# Changes to a helical minibinder against GroES

The binder covers a patch of GroES where short strands meet several loops, a surface that mixes nonpolar side chains with charged ones. GroES is the bacterial co-chaperonin that caps the folding chamber of GroEL.

Target sequence: MPRTKSETAKQVEVRPLGDRVLIRPLEETESMRGGLYIPDTAKEKPQQGEVLAVGPGRIEDGKRILMEVEVGQRVLYGKYTGSELTLNDEQLLFVRESEILAVVS

Starting minibinder, 94 residues: GEEELEEALDRLFARAAAYMLSRRFRRYLRREIRRYGLDREIARLVFERKARRKFRRRLRRLGLSPRQERLFRRRIRETARRAFREIEDELYSQ

Predicted complex (target, then binder):
Amino acid sequence: MPRTKSETAKQVEVRPLGDRVLIRPLEETESMRGGLYIPDTAKEKPQQGEVLAVGPGRIEDGKRILMEVEVGQRVLYGKYTGSELTLNDEQLLFVRESEILAVVS
Amino acid sequence: GEEELEEALDRLFARAAAYMLSRRFRRYLRREIRRYGLDREIARLVFERKARRKFRRRLRRLGLSPRQERLFRRRIRETARRAFREIEDELYSQ
């Protein structure tokens, strides 16, 4: 169905502002496929998620600081990081780029 | 021109390499490893990302072409890999 005829659906699209990144958290099974092992002695359990959207980056001293993550990448972030939201029946998460620990794929 | 830009890039690279071997950066990485229980491969990725982010603003100010940006990213990754090999046994030894 063409998007230009969107009389049939009222889907909400979200574009992150600044240095925010929209993430779909991966289920525990999907995270295990990435080979991530978290020992019992860890103080926090990091999570994996897929990048769905990336903000334009912060402007600093008149210059835009490019984002270092891209849509489609899998990232590692802290369990209690970010702001939760529900969009189109999906549980999603906004995080700042600095709250991402690593790009894992 | 391009020769001057390459010299500026070389200087930025040298500073990035020195930072990656610094005691401050090692302390940061030890904290992250302990906090999240990172294995060696993930710790390396965290290490590489932190190093690149440290110099992101300066890299932007150089006005790199796409070719030069790819070269810097490759050199930073290679430098981080070597530096991590120098310290990884220390980070994960008893």

All structures and outcomes here are computed, and none has been confirmed by experiment. Each design is made from the best one so far, called the parent, and compared with it. Changes always refer to binder residues.

## Design 1: G37D, V46A and R60S

The binder with G37D, V46A and R60S is a weaker predicted hit than the parent. A flexible loop glycine becomes acidic, while helix 3 loses nonpolar bulk at position 46 and a positive charge at 60. Neither this design nor the starting binder has a reliable placement on GroES, so contacts cannot explain the drop. The changes are discarded.

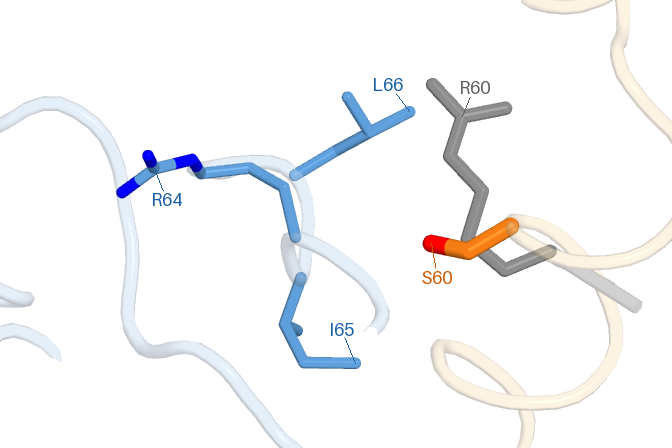
R60S near target R64, I65 and L66, with the old side chain in gray, the new one in orange and target residues in blue. Each close-up shows one of several predicted models, with close polar atoms joined by dashes; only those that persist from model to model count as bonds in the text.

## Design 2: R35I, G37I and V46Y

With R35I, G37I and V46Y, the binder is predicted to hold the target less firmly. Isoleucines replace an arginine in helix 2 and the nearby loop glycine, and helix 3 gains an aromatic ring. The binding mode remains uncertain, and the loss cannot be assigned to any one change. None is kept.

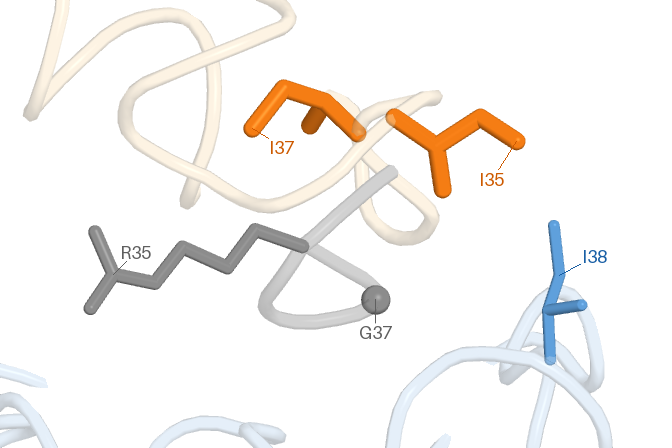
R35I and G37I near target I38, with the old binder laid onto the new pose.

## Design 3: E78R

In models of the complex, the E78R variant binds about as favorably as the parent. Reversing this charge in helix 4 does not settle where the binder sits, and the parent keeps its glutamate.

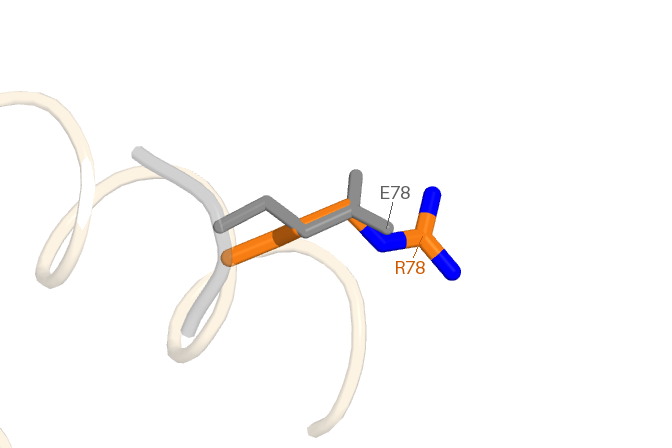
E78R, with no target residue close enough to be drawn.

## Design 4: Y36I

Y36I gives a weaker predicted hit than the parent. This helix 2 position trades a flat ring and its hydroxyl for a smaller, branched side chain. The tyrosine appears to contribute something and is retained, though its role cannot be read from so uncertain a complex.

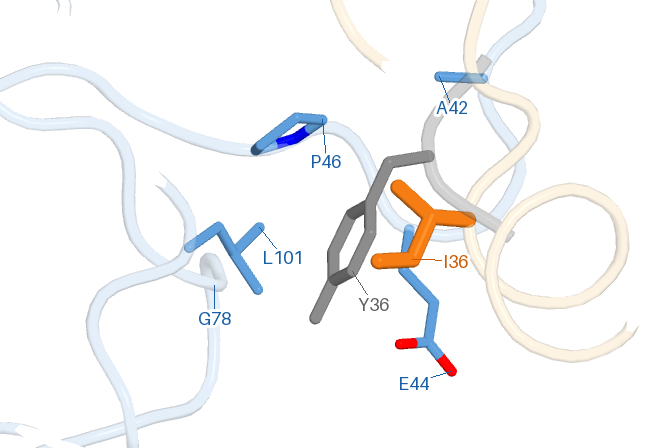
Y36I with target A42, E44, P46, G78 and L101.

## Design 5: L45V, R57N and R60Y

With L45V, R57N and R60Y, the binder is expected to grip the target less firmly. Helix 3 loses two positive charges and gains valine and asparagine, which both favor helices less than the residues they replace. Either effect could matter, but there are no trustworthy contacts to decide between them. The parent stands.

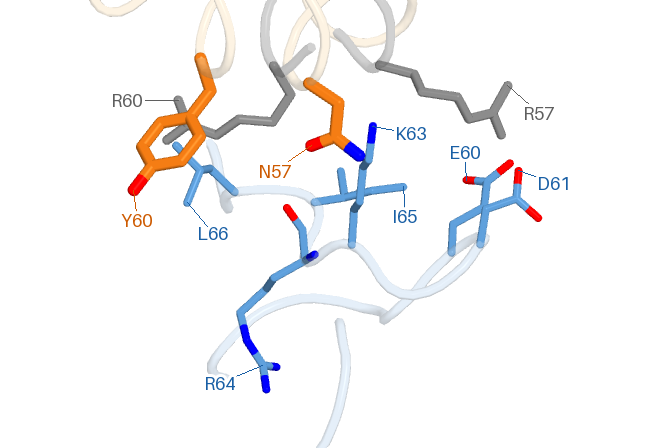
R57N and R60Y beside target E60, D61, K63, R64, I65 and L66.

## Design 6: L45Y, R52K and R56S

The L45Y, R52K and R56S variant binds less favorably than the parent in the modelled complex. Along helix 3, position 45 grows bulkier, 52 stays positive and 56 becomes small and neutral. The binder still finds no definite site, leaving the cause open, and the set is dropped.

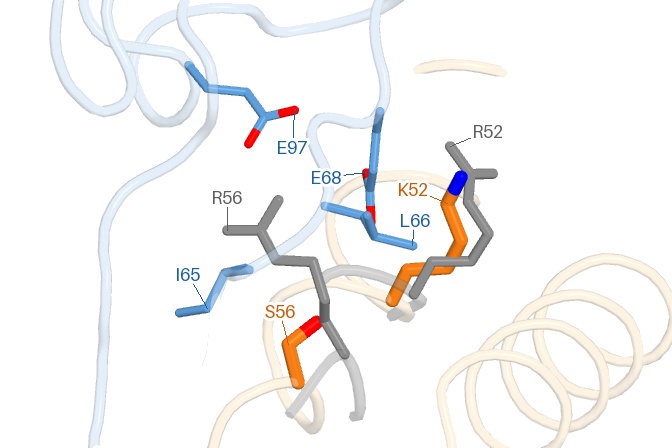
R56S and R52K near target I65, L66, E68 and E97.

## Design 7: Y36L

The binder with Y36L is computed to be a weaker hit than the parent. Leucine suits a helix better than isoleucine, yet both fall short at this position in helix 2. That suggests the tyrosine's ring or hydroxyl matters, although no dependable contacts are available to check. Y36 stays.

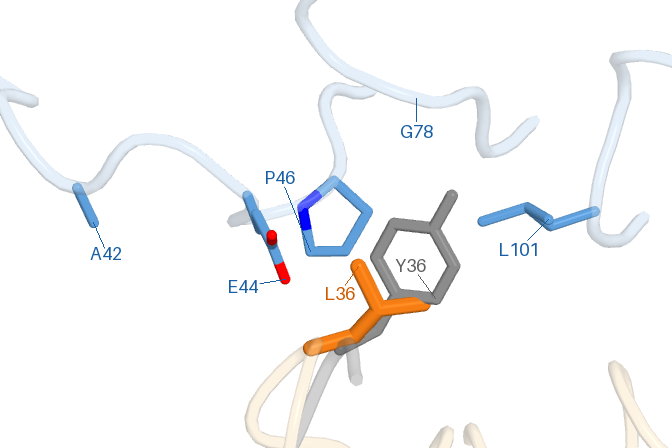
Y36L with target A42, E44, P46, G78 and L101.

## Design 8: R52Y

With R52Y, the binder is predicted to hold the target about as firmly as before. Helix 3 tolerates a neutral ring in place of this arginine, but its position on GroES stays unresolved. The change is not adopted.

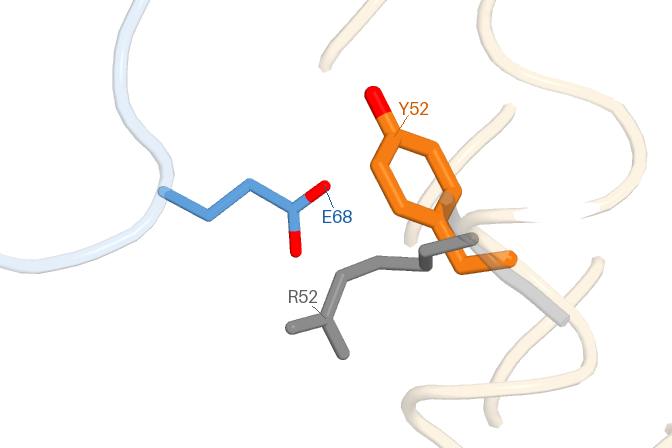
R52Y beside target E68.

## Design 9: Y36I, R52N and R60L

Modelled with the target, the Y36I, R52N and R60L variant binds less favorably than the parent. Again the placement is too uncertain to interpret. Y36I is unfavorable alone and may be enough to explain the result, so little can be inferred about the two arginines removed from helix 3. The parent is unchanged.

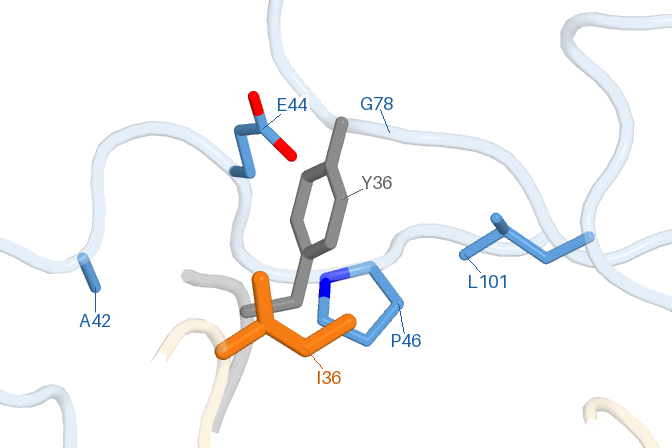
Y36I near target A42, E44, P46, G78 and L101.

## Design 10: R57H

R57H yields a predicted hit comparable to the parent. Histidine is shorter than arginine and mostly uncharged, so this helix 3 charge seems dispensable, at least in a binder with no settled site. The parent retains R57.

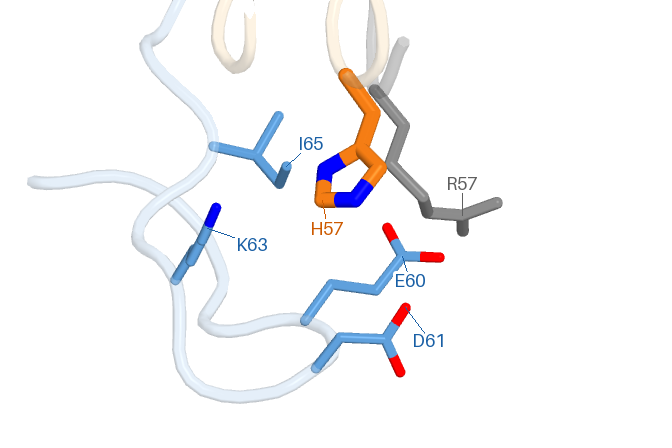
R57H near target E60, D61, K63 and I65.

## Design 11: L45Y

With L45Y alone, the binder is expected to hold the target less firmly. The change also appears in design 6 and may contribute to the loss there. A larger, more polar side chain seems to suit this helix 3 position less well than leucine, though no reliable contacts show why. The starting binder remains the parent.

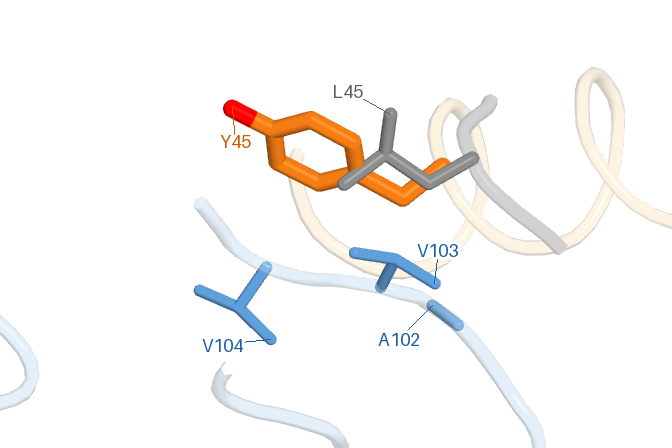
L45Y beside target A102, V103 and V104.

## Design 12: R49F

In models of the complex, the R49F variant binds far more favorably than the parent. With arginine at this helix 3 position, the binder has no well-defined placement. With phenylalanine it has one, and the ring rests against target E68, V69, I100, L101, A102 and V103.

Most of that patch is nonpolar, and L101 through V103 lie in a strand. Burying an arginine there would mean stripping water from a charged group, whereas phenylalanine can cover the surface without that cost. The ring probably acts as an anchor that lets the rest of the helix line up. As the only change, R49F earns the credit, and this design becomes the parent.

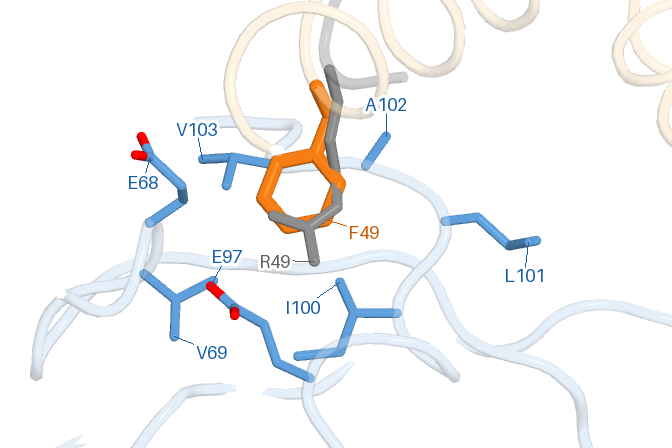
R49F among target E68, V69, E97, I100, L101, A102 and V103.

## Design 13: E32I

The binder with E32I is predicted to be about as good a hit as the parent. Glutamate at this helix 2 position only grazes target L101, and isoleucine does the same, so the added nonpolar surface probably stays largely exposed. Elsewhere, binder K50 gains hydrogen bonds to the backbone of target S98 and I100, with no clear overall benefit. The change is left out.

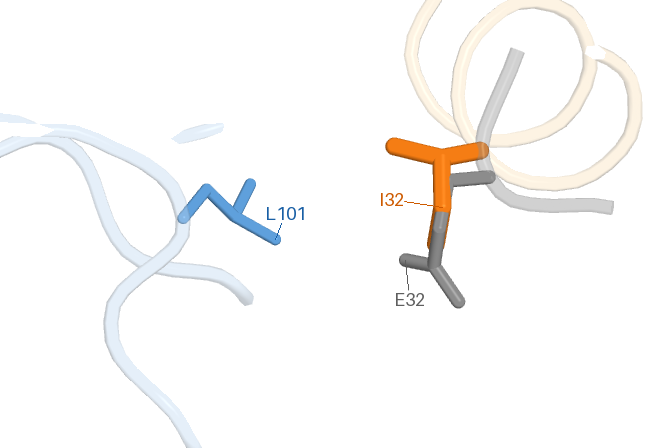
E32I near target L101.

## Design 14: R52K, R56A and R57E

With R52K, R56A and R57E, the binder is computed to hold the target about as firmly as the parent. In helix 3, the salt bridge from R52 to target E68 dwindles to a light touch from lysine. R56 lies against target I65, hydrogen bonds to the L66 backbone and pairs with E97, whereas alanine simply rests on E68. At position 57, glutamate keeps the contact with target I65 but loses the salt bridge to E60.

Binder K50 gains hydrogen bonds to the backbone of target S98 and I100, while binder R53 comes near the like charge of target R58. The new bonds may offset the losses, or these salt bridges may be worth little, as is common for those exposed to water. The set is not carried forward.

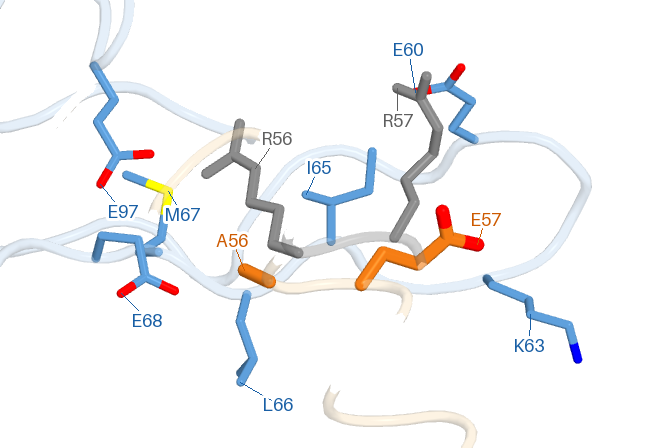
R56A and R57E with target E60, K63, I65, L66, M67, E68 and E97.

## Design 15: R60T, E69R and S93A

The R60T, E69R and S93A variant binds more favorably than the parent in the computed complex. In helix 3, threonine preserves the arginine's contact with target K63, but its hydrogen bond goes to the backbone of target L66 instead of R64. In helix 4, R69 lies against target L66, which the glutamate only brushes. Loop position 93 makes no lasting contact before or after. Binder R52 also gains a hydrogen bond to the backbone of target E68.

A closer fit around target L66 is a plausible reason for the gain, and removing a negative charge may suit a loop that carries target E68 and E70. No change is tested alone, so the credit stays with the set. All three join R49F in the new parent.

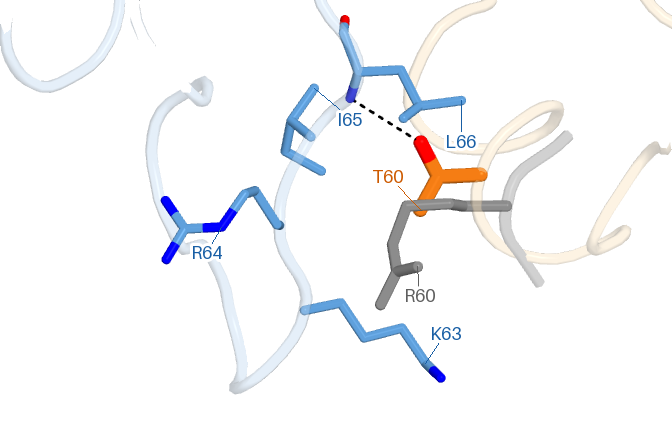
R60T beside target K63, R64, I65 and L66.

## Design 16: Y36P, K50Q and R53L

The binder with Y36P, K50Q and R53L is a far weaker predicted hit than the parent. Y36 nestles against target E44, P46, G78 and L101, while proline only skims A42 and E44. Neighboring binder R35 loses its packing against target E44 and its backbone-to-backbone hydrogen bonds with K43 and E44.

In helix 3, Q50 hydrogen bonds to the backbone of target I100 and L101, where lysine has no steady partner. L53 still touches target E68 and E97, but gives up the S98 contact and the E97 salt bridge. The disruption in helix 2 looks the likeliest cause, though this design cannot separate the changes. All are rejected.

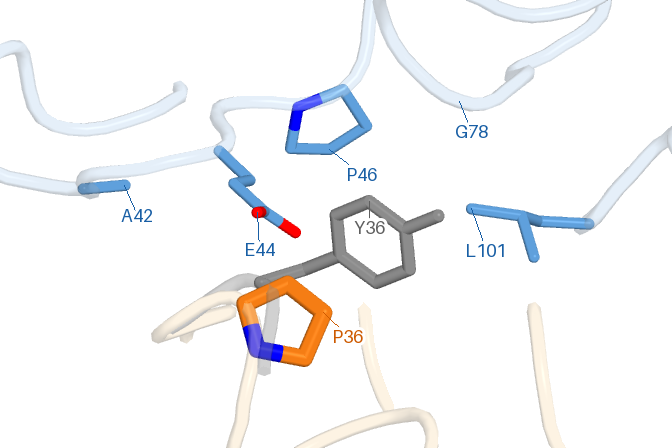
Y36P with target A42, E44, P46, G78 and L101.

## Design 17: A16M, S65T and Y92R

With A16M, S65T and Y92R, the binder is predicted to hold the target less firmly. These positions lie in helix 1, a loop and helix 4, respectively, and none touches GroES consistently in either form. The contacts do not explain the loss, although an effect on the binder's own fold is possible. The parent stands.

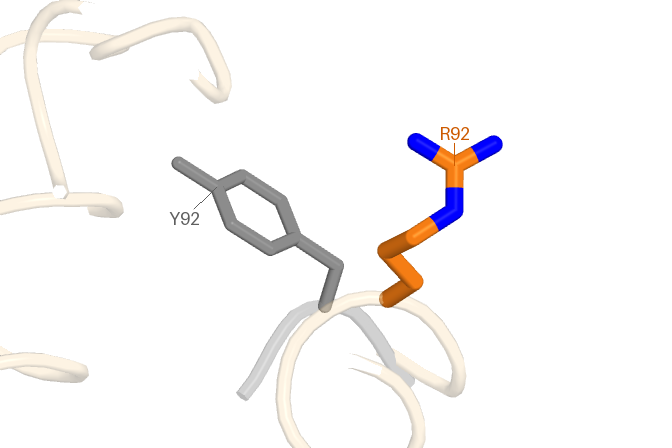
Y92R, with no target residue near enough to be shown.

## Design 18: Y36P

In models of the complex, the Y36P variant binds far less favorably than the parent. The tyrosine's packing against target E44, P46, G78 and L101 shrinks to a faint contact with E44. Binder R35 loses its backbone hydrogen bonds with target K43 and E44, along with its salt bridge to E44.

Y36P is thus sufficient for a large loss like that of design 16. Isoleucine and leucine also do worse here, on the starting binder, which points to the missing tyrosine side chain as a shared cause. Proline may additionally distort the end of helix 2 and pull R35 out of position. The change is discarded.

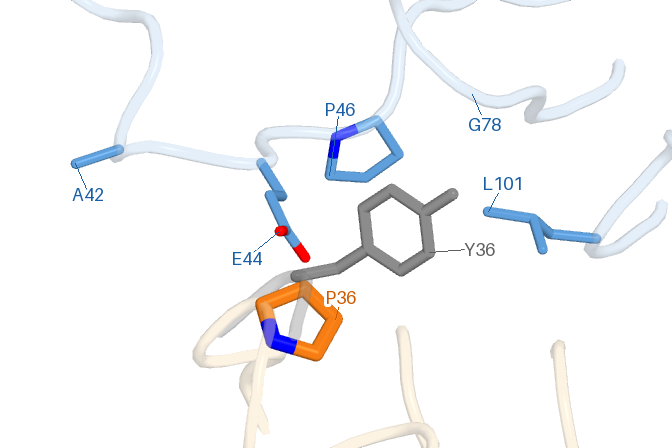
Y36P near target A42, E44, P46, G78 and L101.

## Final design: R49F, R60T, E69R and S93A

Design 15 is the best overall. It is predicted to bind far better than the starting binder, and its interface is modelled with confidence.

Final sequence: GEEELEEALDRLFARAAAYMLSRRFRRYLRREIRRYGLDREIARLVFEFKARRKFRRRLTRLGLSPRQRRLFRRRIRETARRAFREIEDELYAQ

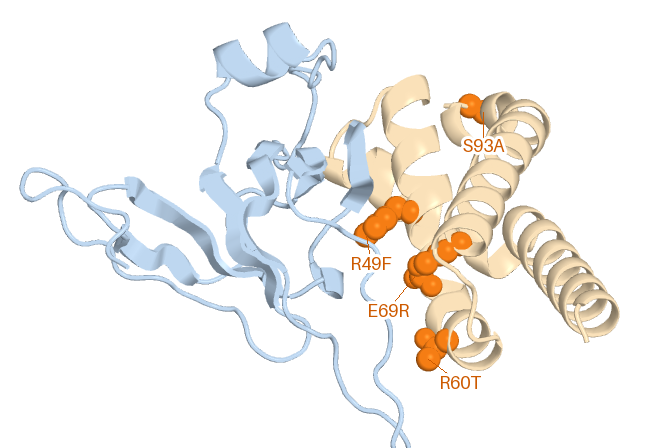
The whole final complex, with GroES in pale blue, the binder in pale orange and the side chains changed by R49F, R60T, E69R and S93A as orange spheres.

The predictions favor a binder built around two aromatic residues. Phenylalanine at 49 covers target V69 and I100 through V103. Beside it, binder I42, L45 and V46 extend the nonpolar face onto target L36, V104 and L101, respectively. Tyrosine at 36 fits against target E44, P46, G78 and L101, next to the backbone pairing between binder R35 and target K43 and E44.

Around this core, the models favor threonine at 60 and arginine at 69, both on target L66, though they are tested only together and with S93A. Binder arginines meet the acidic rim: R52 pairs with target E68, R53 with E97, R57 with E60, and R73 with E68 and E70. Some of these pairings appear negotiable, since positions 52, 56 and 57 can change together at little predicted cost.

The predictions argue against arginine at 49, against aliphatic residues and especially proline at 36, and, on the starting binder, against tyrosine at 45. They show no gain from a nonpolar side chain at the marginal position 32, and they favor leaving A16, S65 and Y92 alone over changing them as tried here, even though these residues make no steady contact with GroES.